# Antibody mutations against a helix-turn-helix transcriptional regulator

The binder covers a mostly helical surface on a helix-turn-helix transcriptional regulator from Gammaproteobacteria. It is an antibody Fv whose light chain sits against a short target helix, while its heavy chain spans the following loop and the long helix near the C-terminus.

Target sequence: MATLTTNIRFIRLPEVIRTSGLSRSQIYRLCASGHFPQSVKLGEATAAWVEAEIQQWCAAQVAARNEQEAA

Starting design: VH: QVQLVQSGAEVKKPGASVKVSCKASGYTFTYYPIHWVRQAPGQGLEWMGWISPLFDKTNYAQKVQGRVTMTADTSTSTAYMDLRSLRSDDTAVYYCARLNEGGTPLVWGQGTTVTVSS VL: DIVMTQTPLSLSVTPGQPASISCKSSQSLLDSDGINFLYWYLQKPGQPPQLLIYEGSNRASGVPDRFSGSGSGTDFTLKISRVEAEDVGIYYCMQLLQAPLTFGQGTKVEIK

All structures and outcomes here come from computational prediction, not from measurement. Residues are numbered sequentially along each chain, not by an antibody scheme.

## Heavy H35G and light L96D

Heavy His35 in CDR-H1 lies against target Ser33 and hydrogen-bonds to its backbone, while light Leu96 in CDR-L3 grazes target Arg29 and Ser33. Bearing H35G and L96D, the binder is predicted to bind less strongly than the starting design, which is kept.

The variant cannot be placed reliably on the target. Losing the histidine's hydrogen bond is a plausible cost, but either mutation could be responsible.

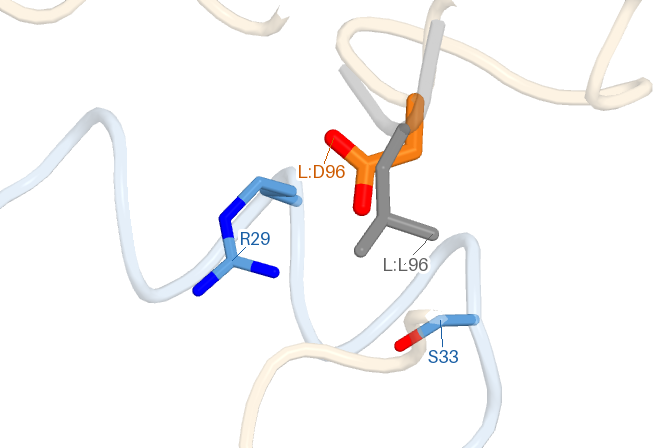
Light L96D, overlaid on the earlier pose near target Arg29 and Ser33, with the old side chain gray, the new one orange and target residues blue. Only one of the repeated predictions is pictured each time, with dashes for its possible hydrogen bonds; the text follows the consensus of the predictions, so the two can differ.

## Heavy P33A and heavy E101D

Heavy Pro33 in CDR-H1 rests on target Gly34 and His35, and heavy Glu101 in CDR-H3 touches target Leu30. For predicted binding, P33A with E101D is about neutral, and the starting design stays.

The new contacts are uncertain. Alanine is small and aspartate keeps the negative charge, which may be why the pair is tolerated.

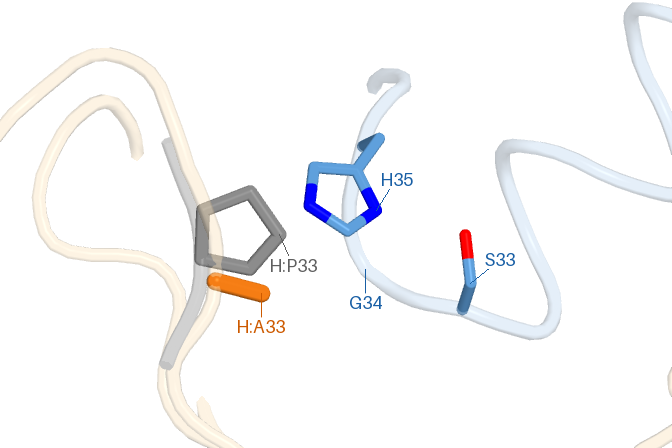
Heavy P33A beside target Ser33, Gly34 and His35.

## Heavy P33T and heavy W50L

Heavy Pro33 shares the target loop with heavy Trp50 of CDR-H2, which covers target Ser33, Gly34 and Gln38 and hydrogen-bonds to the backbone of target Ala32. The computed verdict on P33T with W50L is that they destabilize binding, so neither is kept.

No dependable pose emerges. Leucine has neither the indole's broad face nor its hydrogen-bond donor, a likely loss, though threonine may also contribute.

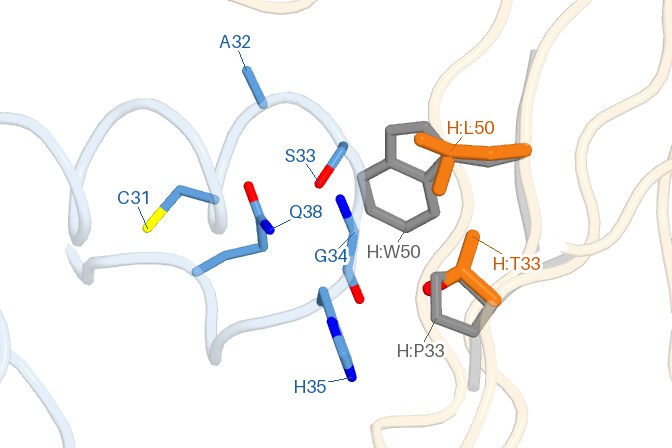
Heavy W50L and P33T, overlaid on the earlier pose near target Ala32, Ser33, Gly34, His35 and Gln38.

## Heavy Y31F and light F37N

Heavy Tyr31 in CDR-H1 lies across target Ala60, Ala63 and Ala64, with its backbone hydrogen-bonded to target His35. Light Phe37 in CDR-L1 leans on target Arg29. Applied together, Y31F and F37N yield a tighter predicted binder, which becomes the best design so far.

Heavy Phe31 keeps the tyrosine's contacts. Target Arg29 gains a hydrogen bond from light Asn37, a salt bridge with light Asp33 and contact with light Leu97. More polar surroundings probably suit the arginine, and the alanine side chains have no use for a hydroxyl, but the two effects are not separated.

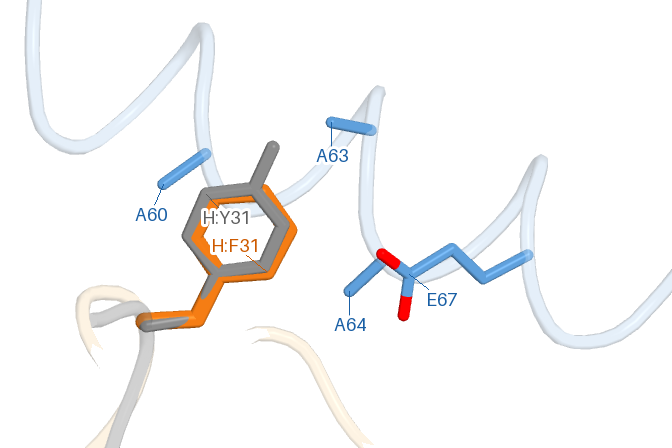
Heavy Y31F beside target Ala60, Ala63, Ala64 and Glu67.

## Heavy L54Y and light L97Q

Heavy Leu54 in CDR-H2 meets target Gln56 through packing and a backbone hydrogen bond, and light Leu97 in CDR-L3 touches target Arg29. Once L54Y and L97Q are made, the binder is expected to grip more loosely than the best design so far. Both are dropped.

With no trustworthy pose, the cause is unclear. Tyrosine may be too bulky beside the helix, or glutamine may cover the arginine less well.

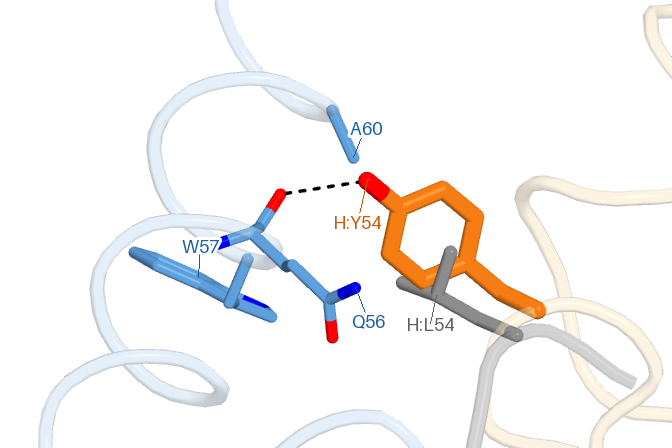
Heavy L54Y beside target Gln56, Trp57 and Ala60.

## Light D31W

Light Asp31 in CDR-L1 touches target Ser25 and forms a salt bridge with target Arg29. Bearing D31W, the binder has weaker predicted binding, so the aspartate stays.

Where the tryptophan settles is uncertain, but it cannot form the salt bridge. This polar spot probably prefers a small acid to a large neutral ring.

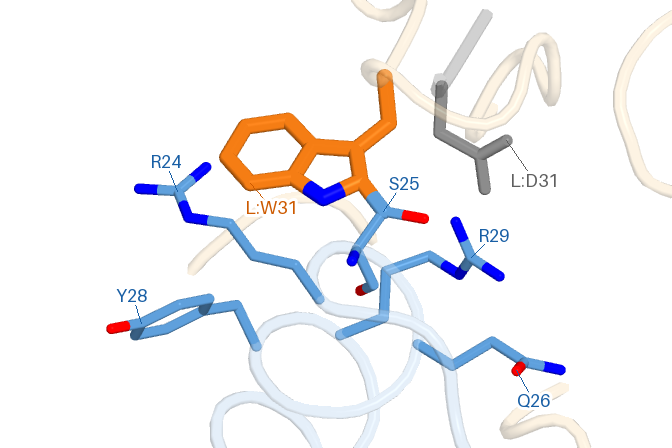
Light D31W beside target Arg24, Ser25, Gln26, Tyr28 and Arg29.

## Heavy S52N and light L97W

Heavy Ser52 in CDR-H2 only just reaches target Gly34, and light Leu97 lies against target Arg29. For modelled binding, S52N with L97W is beneficial, and both are carried forward.

Heavy Asn52 hydrogen-bonds to the backbone of target Gly34, and light Trp97 spreads over target Ser25 and Arg29. The longer amide and wider ring seem, between them, to outweigh what is lost: the heavy Leu54 backbone bond to target Gln56, the light Asp33 salt bridge, and the contact of light Ala99 with target Ala32.

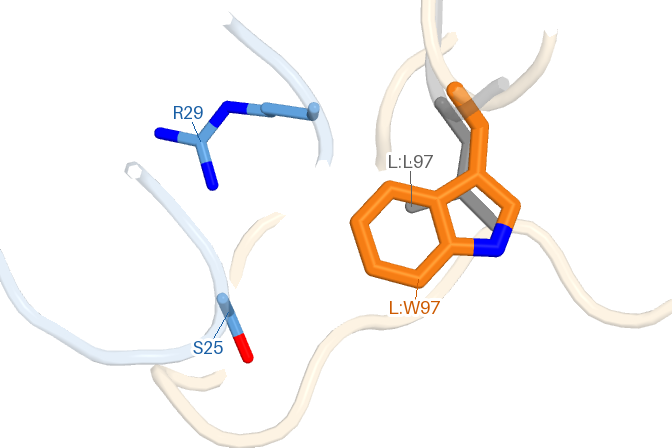
Light L97W beside target Ser25 and Arg29.

## Light W97Y

This mutation puts a smaller aromatic in place of light Trp97, which covers target Ser25 and Arg29. The prediction classes W97Y as destabilizing for binding, and tryptophan is retained.

Tyrosine makes no consistent contact with the target. Because it is the only change, this suggests that the position needs the indole's reach and shape, not simply a ring.

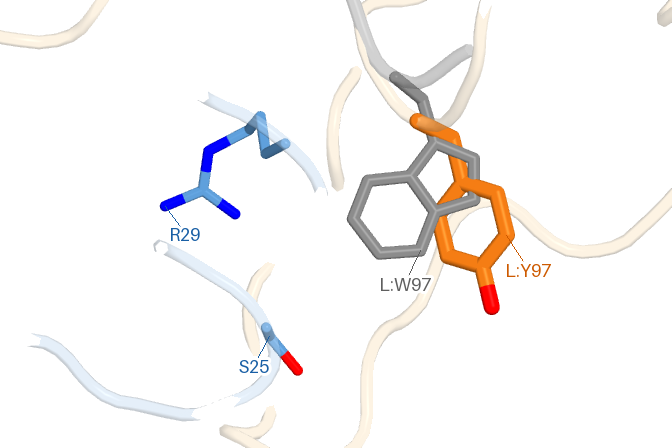
Light W97Y beside target Ser25 and Arg29.

## Heavy F31Y and light Q98L

Heavy Phe31 sits on target Ala60, Ala63 and Ala64, while light Gln98 in CDR-L3 brushes target Ala32. Applied to this binder, F31Y and Q98L yield looser predicted binding and are set aside.

Heavy Tyr31 covers the same alanines and adds a backbone hydrogen bond to target His35, and light Leu98 remains marginal. These contacts do not explain the decline. The result fits a preference for phenylalanine on the nonpolar patch, without isolating it.

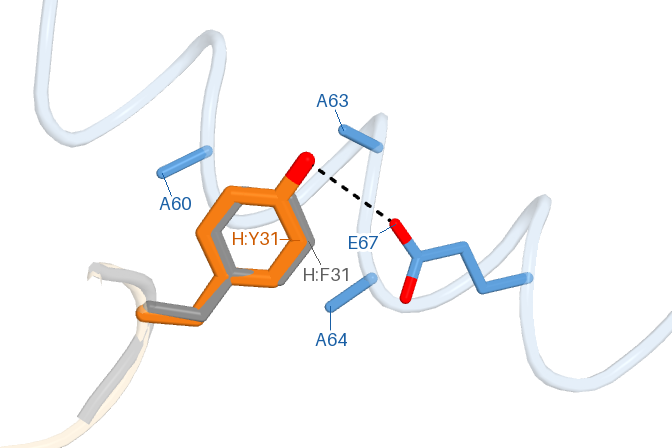
Heavy F31Y beside target Ala60, Ala63, Ala64 and Glu67.

## Heavy T28H and heavy F55Y

Heavy Thr28 in CDR-H1 hydrogen-bonds to target Glu67 through both backbone and side chain. Heavy Phe55 in CDR-H2 nestles among target Pro37, Glu53, Gln56 and Trp57. Once T28H and F55Y are made, the computed grip is looser than that of the best design so far, which stands.

Heavy His28 touches the glutamate without hydrogen-bonding to it. Heavy Tyr55 gains hydrogen bonds to the target backbone at Glu53 and Trp57 but stops packing against Trp57. The new bonds may not repay the losses at the two sites.

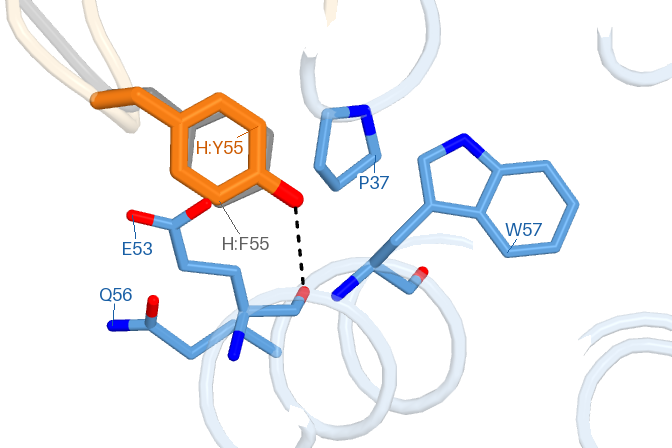
Heavy F55Y beside target Pro37, Glu53, Gln56 and Trp57.

## Heavy L99V

Heavy Leu99 in CDR-H3 makes only glancing contact with target His35. Bearing L99V, the binder is predicted to bind more strongly, and this becomes the best design so far.

Although smaller, valine packs against the histidine. Its short, branched side chain probably fits beside the ring more comfortably than leucine does.

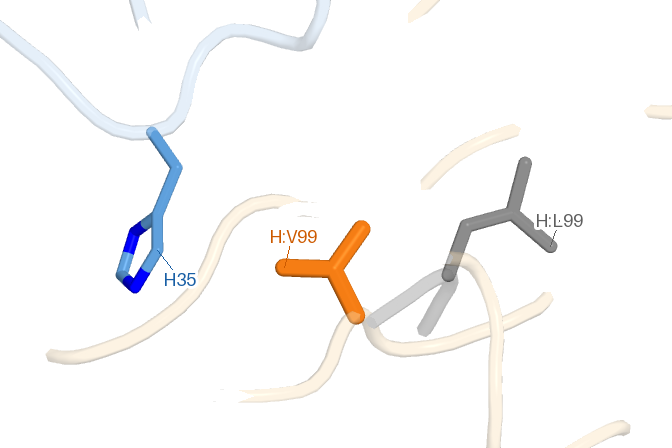
Heavy L99V beside target His35.

## Heavy L54W

Heavy Leu54 rests against target Gln56 on the long helix. For predicted binding, L54W is harmful, so leucine remains.

Tryptophan keeps that contact and adds a hydrogen bond to the glutamine. However, heavy Phe55 loses its packing against target Gln56 and Trp57, and heavy Thr28 loses its backbone bond to target Glu67. A large ring here may disturb the fit along the helix, which would also agree with the L54Y design.

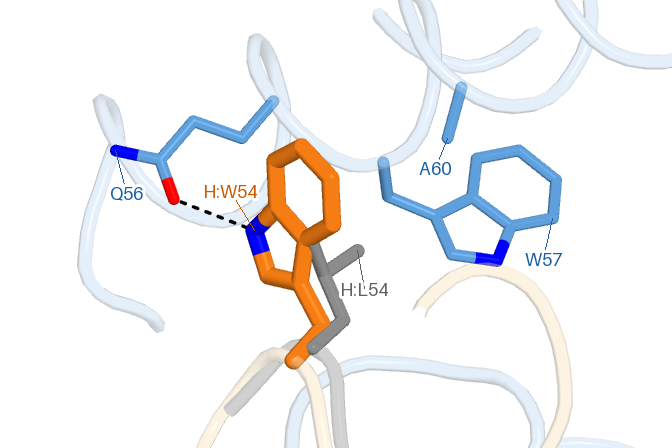
Heavy L54W beside target Gln56, Trp57 and Ala60.

## Heavy P33Q and heavy E101N

Heavy Pro33 lies on target Gly34 and His35, and heavy Glu101 now hydrogen-bonds to target Gln68. The computed verdict on P33Q with E101N is strongly destabilizing, and both are discarded.

Heavy Gln33 keeps the proline's contacts and bonds to the backbone of target Ser33. Heavy Asn101 gives up target Gln68 for a backbone bond to target His35. Meanwhile, heavy Tyr32 comes off that histidine and heavy Thr28 loses its backbone bond to target Glu67. The longer glutamine may crowd a site that tolerates alanine, though its share of the effect is unknown.

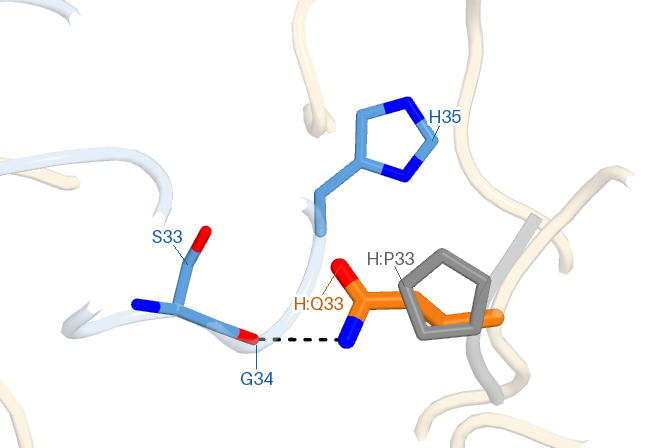
Heavy P33Q beside target Ser33, Gly34 and His35.

## Heavy Y32V

Heavy Tyr32 in CDR-H1 presses against target His35. Applied alone, Y32V yields a far looser predicted binder, and tyrosine is kept.

Valine still touches the histidine, but heavy Val99 no longer does. The tyrosine ring probably helps shape the pocket around target His35, so removing it costs more than its own contact suggests.

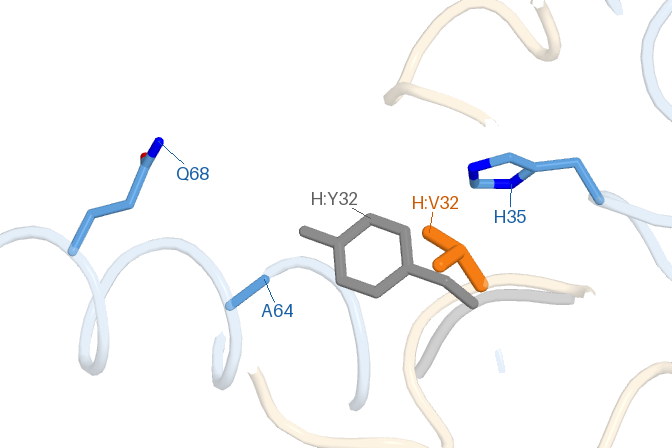
Heavy Y32V beside target His35, Ala64 and Gln68.

## Heavy F31D and heavy E101S

Heavy Phe31 covers target Ala60, Ala63, Ala64 and Glu67, and heavy Glu101 hydrogen-bonds to target Gln68. Once F31D and E101S are made, the binder is expected to hold more loosely than the best design so far. Neither is adopted.

Heavy Asp31 loses the alanine packing and puts a negative charge near target Glu67. Heavy Ser101 only skims target Leu30 and His35, although heavy Gly103 gains a backbone bond to target Ser33. Repulsion and lost packing are likely costs, as is the missing glutamate bond.

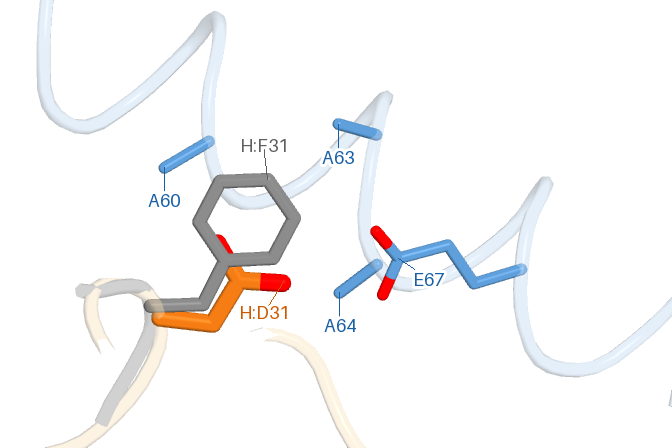
Heavy F31D beside target Ala60, Ala63, Ala64 and Glu67.

## Heavy Y31F, S52N and L99V with light F37N and L97W

The best design overall carries these mutations. It is predicted to bind far better than the starting design, and its interface is modelled with confidence.

Final design: VH: QVQLVQSGAEVKKPGASVKVSCKASGYTFTFYPIHWVRQAPGQGLEWMGWINPLFDKTNYAQKVQGRVTMTADTSTSTAYMDLRSLRSDDTAVYYCARVNEGGTPLVWGQGTTVTVSS VL: DIVMTQTPLSLSVTPGQPASISCKSSQSLLDSDGINNLYWYLQKPGQPPQLLIYEGSNRASGVPDRFSGSGSGTDFTLKISRVEAEDVGIYYCMQLWQAPLTFGQGTKVEIK

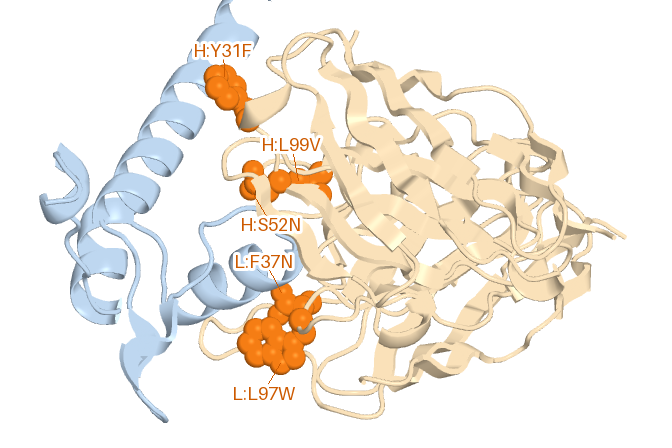
The whole final complex, with the target pale blue, the binder pale orange and side chains that differ from the start as orange spheres.

## What the predictions favor

At the target loop, the predictions favor a close fit around target His35: an aromatic at heavy 32, a small residue at heavy 33 and a compact valine at heavy 99. Heavy His35, Trp50 and Asn52 supply hydrogen bonds to the neighboring target backbone.

Along the long helix, they favor phenylalanine at heavy 31 over the alanines, leucine and phenylalanine at heavy 54 and 55, and hydrogen bonds from heavy Thr28 and Glu101 to target Glu67 and Gln68. At the short helix, they favor acidic or polar partners for target Arg29, as with light Asp31 and Asn37, and tryptophan at light 97 against target Ser25.

Single mutations argue against shrinking heavy Tyr32 or light Trp97, enlarging heavy Leu54, or trading light Asp31 for a bulky ring. Paired mutations argue, less firmly, against an acid at heavy 31, a long side chain at heavy 33, or removing the rings at heavy 35 and 50. An added hydrogen bond is a poor predicted trade when it displaces packing nearby.